Scientist: The target is the BRA-3-like lectin from Diadema antillarum: MSTTTWYEAFDFCDTLPPVQIGLEYRYPSLLVFESFVEFDFFVNEIASNNSSPSDSYWLNCNDLAVEGEWICLVDREGNTTQFRNWRTGEPNNWHNGVDGQDCGRSWYETFEYDDLFCDNNGKVKPACHVRVSP

The starting nanobody is: QVQLQESGGGLVQPGGSLRLSCAASGSVSSIFIMGWYRQVPGKERELVATIYRNGSKYFADSARGRFTISRGNAKNTVYLQMNNLKPEDTAVYYCWSDLPGYRSPDTWGQGTQVTVSS

Structure prediction before any mutation:
């Protein structure tokens, strides 16, 4: 899939079939990392083999409910992660009191976190993951 | 243009349960996120729970494990099931949504009072 808005990427992952992990089925969601180990594995083993340097991916992180309070969902049941890998100076969330850059994305080449308008289109691709941690 | 209507509040004893409802009406486009804030007089509003269009949920620490959230028919209605209520849960509960301009108090309803007292 080419570039999308954050909303379209979020919905796209719902269209993917569940994956069997051990004795359970896990449902795909937007890309998210729960640790530096997971981030490092993605960068060095997945992205290095499957992405171009200009690729940027939506993350399952937003501050839509409370401005400045970022929530990164790891499943559909209310579990979150406190892991963050923001680029220096991010999130900077420029807005004039109505809307801001409320959605997280990976940055080019490094895949560190940056914030962007959730309805931005033309810069960021969907990426889906399945949680493997219990 | 879009109106959010809360209902289901009331007086309950500690340990009791209540179910709040929120309905969106008017010129509704697809709502992506709906949820609940609460406010004790004189304090800032506190996020309680949210639910995304796909059923994904988020709970504030104060609600986690005691409250559940679900979406109803046509996904324009949200329910907050509050169990094992405590006096600290006493507040006015407001429904909210992610529609542009609907994250401010001017677009919220009157709220529904929840009072937990013996």
């Amino acid at each position: 899939m080419s570039t999308t808005t954050w909303y379209e990427a979020f919905d796209f992952c719902d269209t993917l079939p569940p994956v069997q992990i051990g004795l359970e089925y896990r449902y795909p969601s937007l890309l998210v990392f729960e640790s530096f180990v997971e981030f490092d594995f993605f960068v060095n083993e997945i992205a290095s083999n499957n992405s171009s340097p200009s690729d940027s991916y939506w993350l399952n992180c937003n501050d839509l409910a409370v401005e400045g309070e970022w929530i990164c969902l790891v499943d559909r049941e209310g579990n979150t992660t406190q892991f963050r890998n923001w680029r220096t100076g991010e999130p900077n969330n420029w807005h004039n009191g109505v809307d801001g850059q409320d959605c997280g994305r990976s940055w080019y080449e490094t895949f560190e976190y940056d914030d962007l308008f959730c309805d931005n289109n033309g810069k960021v691709k969907p990426a889906c993951h399945v949680r493997v941690s219990p | 243009q879009v109106q959010l209507q809360e209902s289901g509040g009331g007086l309950v004893q500690p340990g009791g349960s209540l179910r709040l409802s929120c309905a969106a009406s008017g010129s509704v486009s697809s709502i992506f996120i709906m949820g609940w804030y609460r406010q004790v007089p004189g304090k800032e509003r506190e996020l309680v729970a949210t639910i995304y269009r796909n059923g994904s949920k988020y709970f504030a620490d104060s609600a986690r494990g005691r409250f559940t959230i679900s979406r109803g028919n046509a996904k324009n209605t949200v329910y907050l099931q509050m169990n094992n209520l405590k006096p600290e849960d006493t507040a006015v509960y407001y429904c909210w949504s992610d529609l542009p301009g609907y994250r401010s108090p001017d677009t919220w309803g009157q709220g529904t009072q929840v009072t937990v007292s013996s």

Where does it sit?

Colleague: Across the target's helical Trp6, Tyr7, Phe10, Asp11 and Asp14, and loops bearing Asn62, Leu64, Ala65, Leu73, Arg76 and Asp119. Numbering is sequential along each chain, and mutations are always in the binder. Structures and outcomes here come from interface predictions, not measurements.

Scientist: What does the first round, Ser56→Arg, Tyr58→Asn and Phe59→Asp, do?

Colleague: Computed binding goes down sharply, leaving no reliable pose. In CDR2, Ser56 lies against target Arg76, where another arginine may be repelled. Asn58 offers less surface than tyrosine for target Ile71 and Thr80, while Phe59 has no consistent contact to lose.

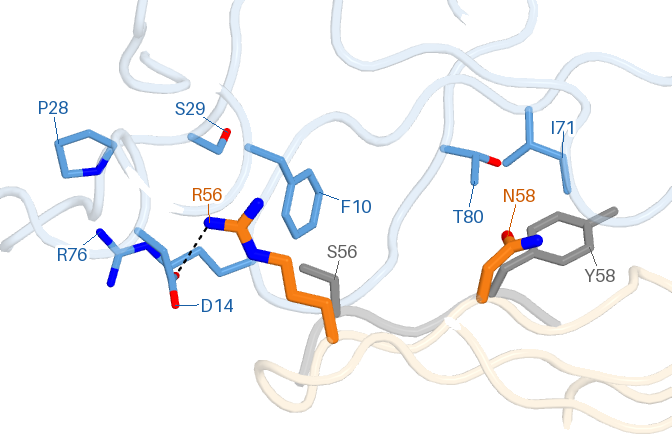
Ser56→Arg and Tyr58→Asn with target Ile71, Arg76 and Thr80; old side chains are gray, new ones orange and target residues blue. In every panel, a dashed line is a polar contact in that particular model; the text goes by what most predictions agree on, which may be fewer bonds.

Scientist: And Phe32→Arg with Tyr52→Phe?

Colleague: The pair is strongly disfavored by the calculation, and placement becomes uncertain. Phe32, in CDR1, rests against target Trp6, Tyr7 and Phe10, an aromatic patch that may resist a charge. Tyr52, in CDR2, meets target Phe10 and Leu73 and hydrogen-bonds to Asn62; phenylalanine lacks its hydroxyl. Either could be responsible.

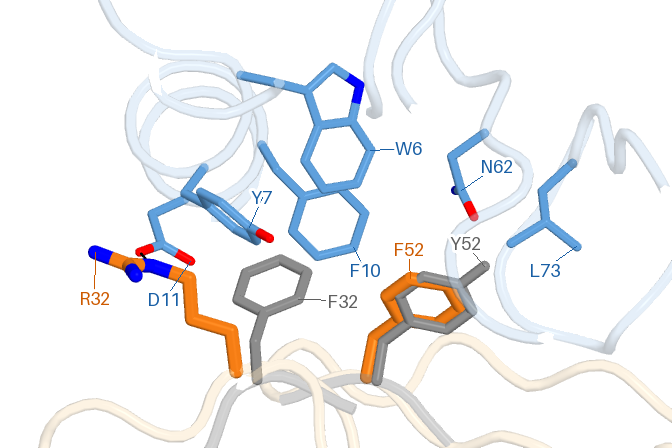
Phe32→Arg and Tyr52→Phe with target Trp6, Tyr7, Phe10 and Asn62.

Scientist: What about Tyr52→Lys and Asn54→Val?

Colleague: Predicted binding is greatly reduced, with no dependable pose. Lysine replaces the ring at 52 with a flexible, charged chain. Asn54 touches target Phe10 and hydrogen-bonds to Asp14, a bond valine's side chain cannot make.

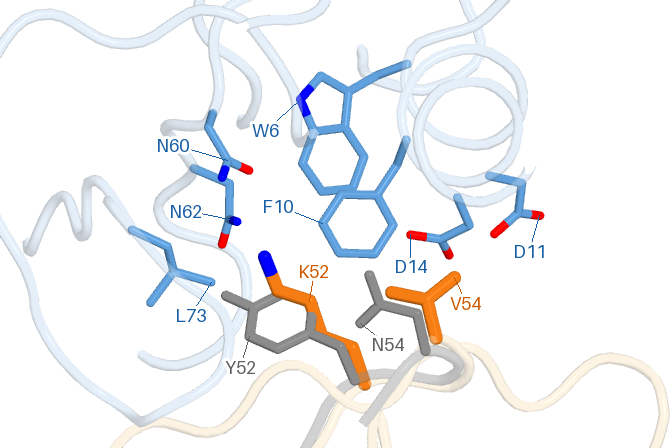
Tyr52→Lys and Asn54→Val, overlaid on the earlier pose, with target Phe10, Asp14 and Asn62.

Scientist: Next, Phe32→Leu, Arg53→Lys and Arg103→Met?

Colleague: The variant is inferior by the score, and its position is unclear. Lysine keeps the charge with which Arg53 pairs with target Asp11, and leucine keeps 32 hydrophobic. Methionine, however, cannot reproduce the salt bridge from Arg103, in CDR3, to target Asp102, or its side-chain bonding to the Leu64 backbone.

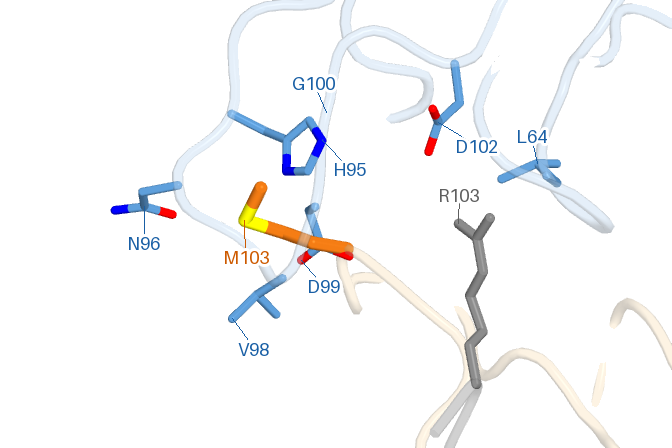
Arg103→Met, overlaid on the earlier pose, with target Leu64 and Asp102.

Scientist: How about Phe32→Leu with Trp96→Phe?

Colleague: Predicted binding is essentially unchanged. Leu32 reaches the same target aromatics, and Phe96 still meets target Ala65, though framework Tyr37 loses target Val66. Leucine seems tolerable, which points toward the other mutations in the previous round. The starting design stays.

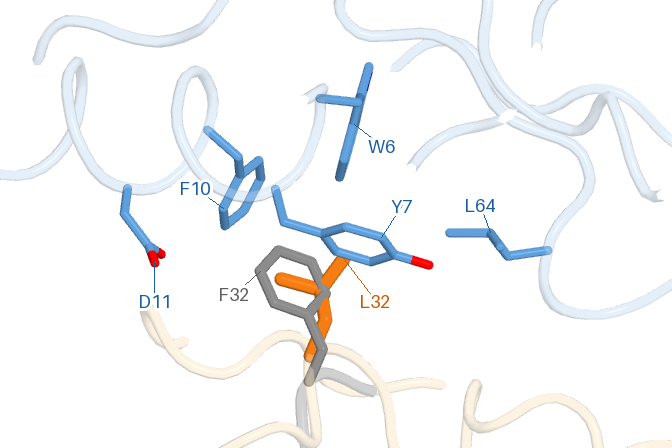
Phe32→Leu with target Trp6, Tyr7 and Phe10.

Scientist: Then Tyr52→Val and Asn54→Tyr?

Colleague: Predicted affinity decreases steeply, and no pose is trustworthy. Valine is probably too short to span target Phe10 and Leu73 and cannot bond to Asn62, while tyrosine may crowd the spot beside target Asp14.

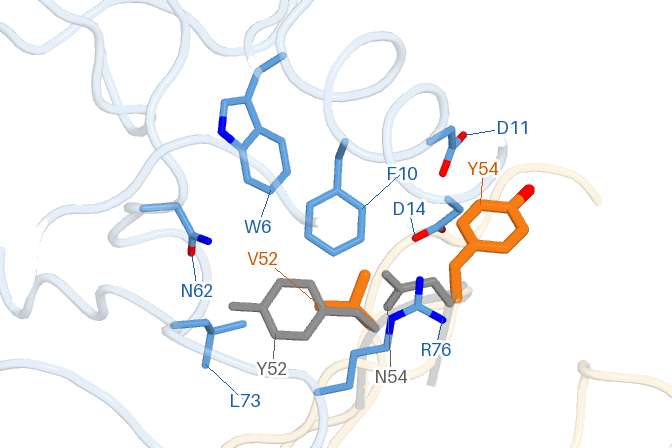
Tyr52→Val and Asn54→Tyr, overlaid on the earlier pose, with target Phe10, Asp14 and Leu73.

Scientist: And Asn54→Ile with Ser56→Asp?

Colleague: Computed binding goes far down, without a settled pose. Isoleucine removes the amide that bonds to target Asp14. Asp56 might seem suited to target Arg76, but it also brings negative charge toward Asp14.

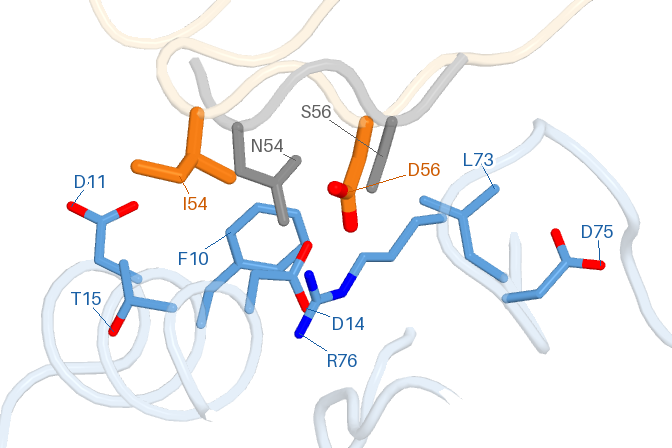
Asn54→Ile and Ser56→Asp with target Asp14, Asp75 and Arg76.

Scientist: What follows from Arg53→Ser and Pro100→Arg?

Colleague: Predicted binding is improved, making this the best design so far. Ser53 only grazes the target helix, but Arg100 takes over the salt bridge to target Asp11 and leans on Tyr7, where proline had no stable contact. Binder Phe32 gains target Leu64, and Tyr58 gains target Leu73. Asn54's bond to target Asp14 and Arg103's bridge to target Asp102 disappear. Reaching Asp11 from CDR3 may allow a better fit.

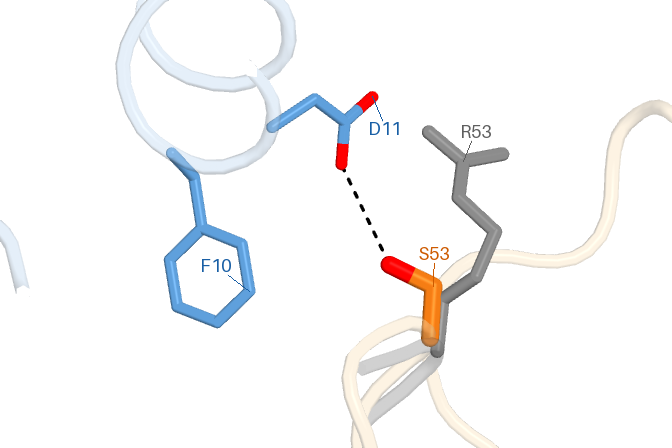
Arg53→Ser with target Phe10 and Asp11.

Scientist: Building on that, Asn54→Gln and Gly101→Tyr?

Colleague: Computed binding holds about level, so neither is kept. Gln54 shifts from target Phe10 toward Asp11 and Thr15, staying by Asp14, to which binder Ser56 now hydrogen-bonds. Tyr101 settles against target Tyr7, but Arg100 loses both that residue and its salt bridge. Gains and losses may cancel.

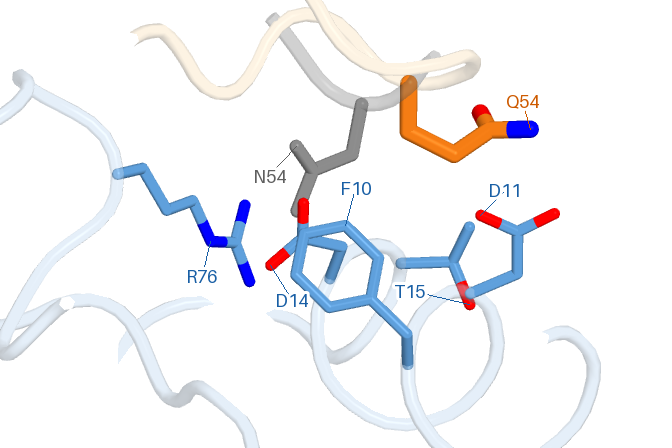
Asn54→Gln with target Phe10, Asp11, Asp14 and Thr15.

Scientist: What of Phe32→Ser, Ile33→Val and Arg103→Gly?

Colleague: They are disfavored by the calculation. Ser32 retains only target Tyr7, and Val33 scarcely reaches target Leu64. Glycine gives up Arg103's current contacts with target Asp99 and Phe117 and its bridge to Asp119. New hydrogen bonds elsewhere apparently cannot repay these losses.

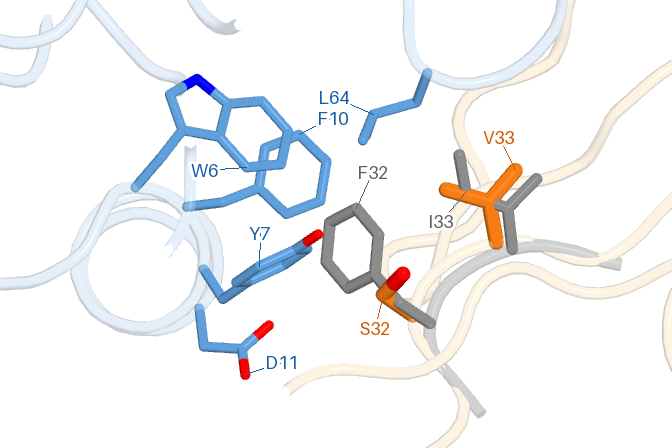
Phe32→Ser and Ile33→Val with target Trp6, Tyr7, Phe10 and Leu64.

Scientist: And Asp98→Leu with Arg103→Lys?

Colleague: Predicted affinity increases, and both carry forward. Binder Asp98 hardly engages target Tyr7 and Leu64, whereas Leu98 nestles against Leu64, plausibly a better match for a greasy surface. Lys103 trades the Asp119 salt bridge for contact with target Val98, and binder Ser104 gains a hydrogen bond to target Tyr7. The credit cannot be divided.

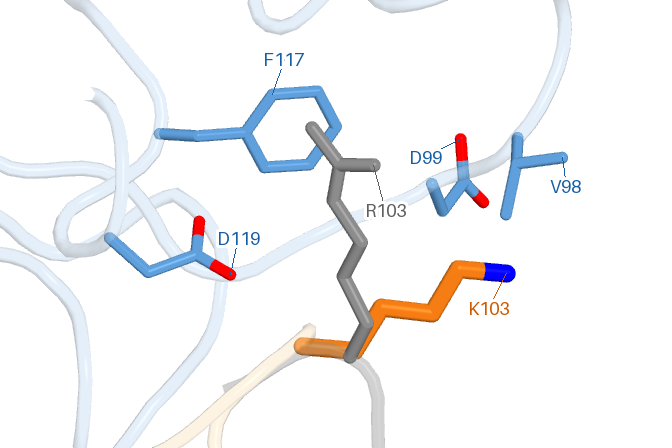
Arg103→Lys with target Val98, Asp99, Phe117 and Asp119.

Scientist: How do Gly55→Asp, Ser56→Ala and Tyr58→Leu fare?

Colleague: Together they are superior by the score and become the best design so far. Ala56 meets target Glu77 instead of Arg76, and binder Lys57's backbone pairing shifts likewise. Leu58 keeps target Leu73 and exchanges Ile71 and Thr80 for Gly78, while Asp55 only brushes target Arg76. Asn54 regains its bond to target Asp14, and Leu98 adds target Tyr7. Smaller side chains at 56 and 58 may let CDR2 seat better.

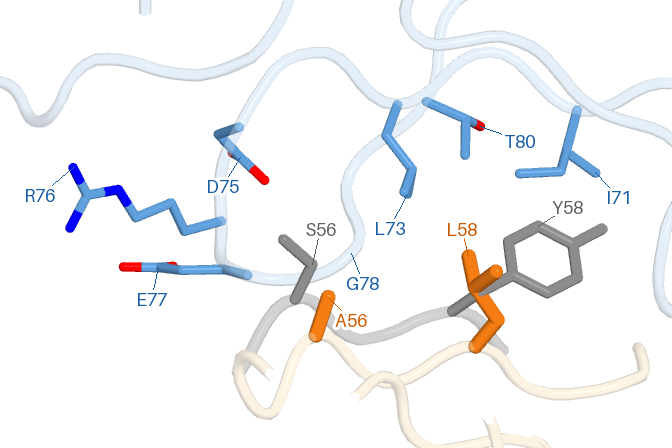
Ser56→Ala and Tyr58→Leu with target Leu73, Arg76, Glu77 and Gly78.

Scientist: Next, Ser53→Gly, Tyr102→Leu and Lys103→Arg?

Colleague: Predicted binding is reduced. Positions 53 and 102 contribute little contact before or after. Lys103, by now bonded to target Asp119 through a backbone hydrogen bond, gives way to an arginine that bridges to Asp119 and touches Phe117. Yet Leu58 loses target Gly78 and Leu98 loses target Tyr7, perhaps outweighing that gain.

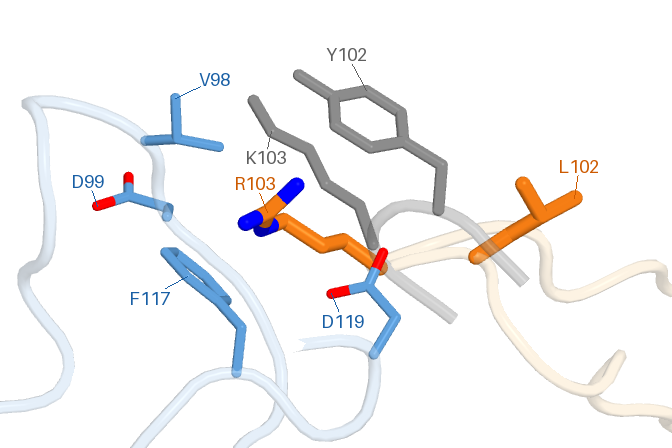
Tyr102→Leu and Lys103→Arg with target Phe117 and Asp119.

Scientist: What about Tyr52→Arg, Asn54→Glu and Asp106→Ser?

Colleague: Computed binding goes down heavily, and the pose is unresolved. Arginine puts charge where Tyr52 meets target Phe10 and Leu73, and Glu54 could repel target Asp14. Asp106 has no lasting target contact, making it a less likely cause.

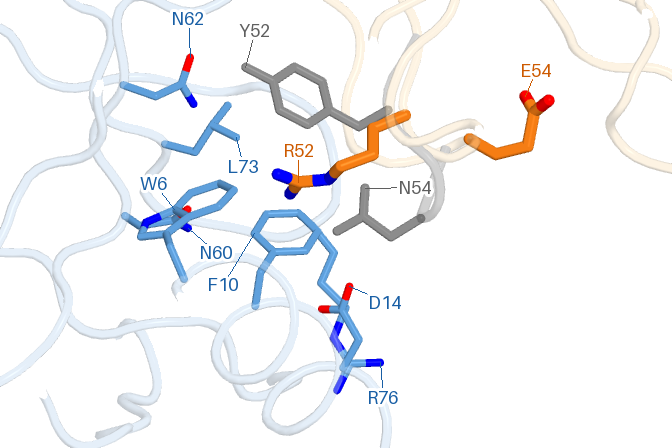
Tyr52→Arg and Asn54→Glu, overlaid on the earlier pose, with target Phe10, Asp14 and Leu73.

Scientist: And Ala56→Tyr with Ser104→Asp?

Colleague: The variant is far inferior by the score. Tyr56 reaches target Phe10, Leu73, Asp75 and Arg76, but Leu58 moves off target Leu73 and Gly78, and Lys57's backbone pairing returns to target Arg76. Asp104 loses serine's hydrogen bond to target Tyr7. The bulky ring may displace CDR2, so its added contacts need not help.

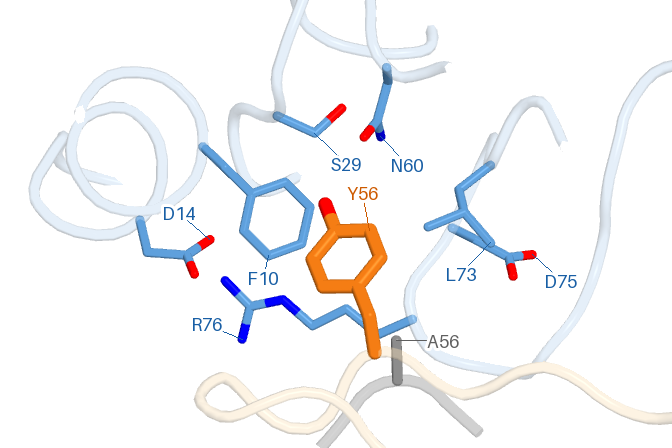
Ala56→Tyr with target Phe10, Leu73, Asp75 and Arg76.

Scientist: What happens with Phe32→Lys and Asn54→Gly?

Colleague: Predicted affinity decreases greatly, with no credible placement. Lysine brings charge to the target's aromatic patch and Leu64, while glycine removes the side chain that meets target Phe10 and Asp14. Both plausibly hurt.

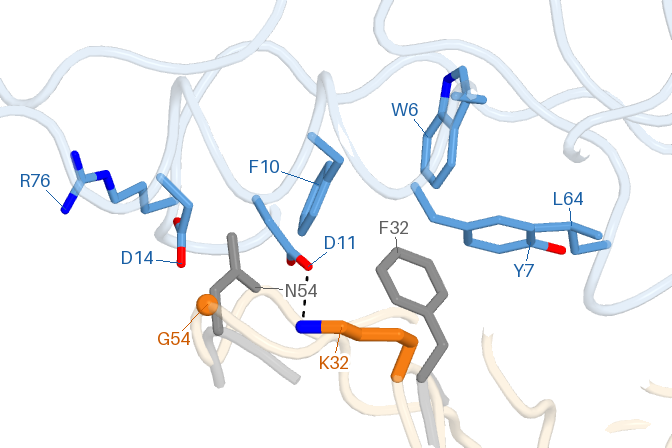
Phe32→Lys and Asn54→Gly with target Trp6, Tyr7, Phe10 and Asp14.

Scientist: Which design comes out best overall?

Colleague: The one from round twelve, carrying Arg53→Ser, Gly55→Asp, Ser56→Ala, Tyr58→Leu, Asp98→Leu, Pro100→Arg and Arg103→Lys. Its predicted binding is greatly improved over the start, with a confidently modelled interface: QVQLQESGGGLVQPGGSLRLSCAASGSVSSIFIMGWYRQVPGKERELVATIYSNDAKLFADSARGRFTISRGNAKNTVYLQMNNLKPEDTAVYYCWSLLRGYKSPDTWGQGTQVTVSS

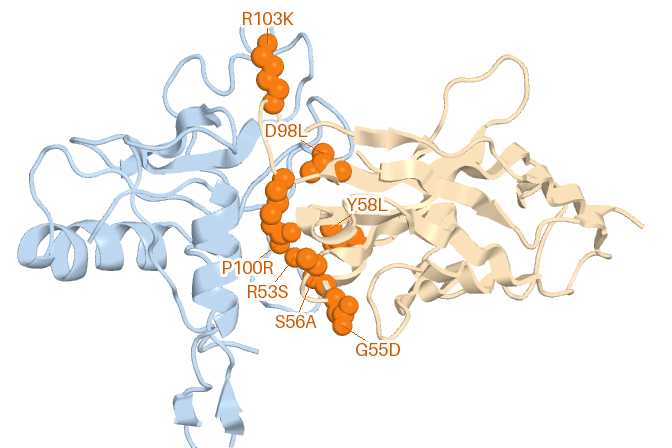
The final complex, with the target pale blue, the binder pale orange and side chains that differ from the start as orange spheres.

Scientist: So what does this target want from a binder?

Colleague: The predictions favor hydrophobic cover over target Trp6, Tyr7, Phe10 and Leu64, supplied by binder Phe32, Ile33 and Leu98, with leucine apparently tolerated at 32. They favor Tyr52, joining target Phe10 and Leu73 to a hydrogen bond with Asn62, and a neutral amide at 54 beside target Asp14. A small residue at 56 and leucine at 58 suit the target's loop around Glu77. In CDR3, the favored set includes Arg100 for target Asp11, Ser104 for target Tyr7 and Lys103 near target Asp119, while binder Tyr37, Leu47 and Trp96 cover target Ala65 and Val66.

The calculations argue against charged or small polar residues at 32, replacing Tyr52, losing the amide at 54, and bulk or charge at 56. Since mutations always come in groups, each of these preferences is an inference.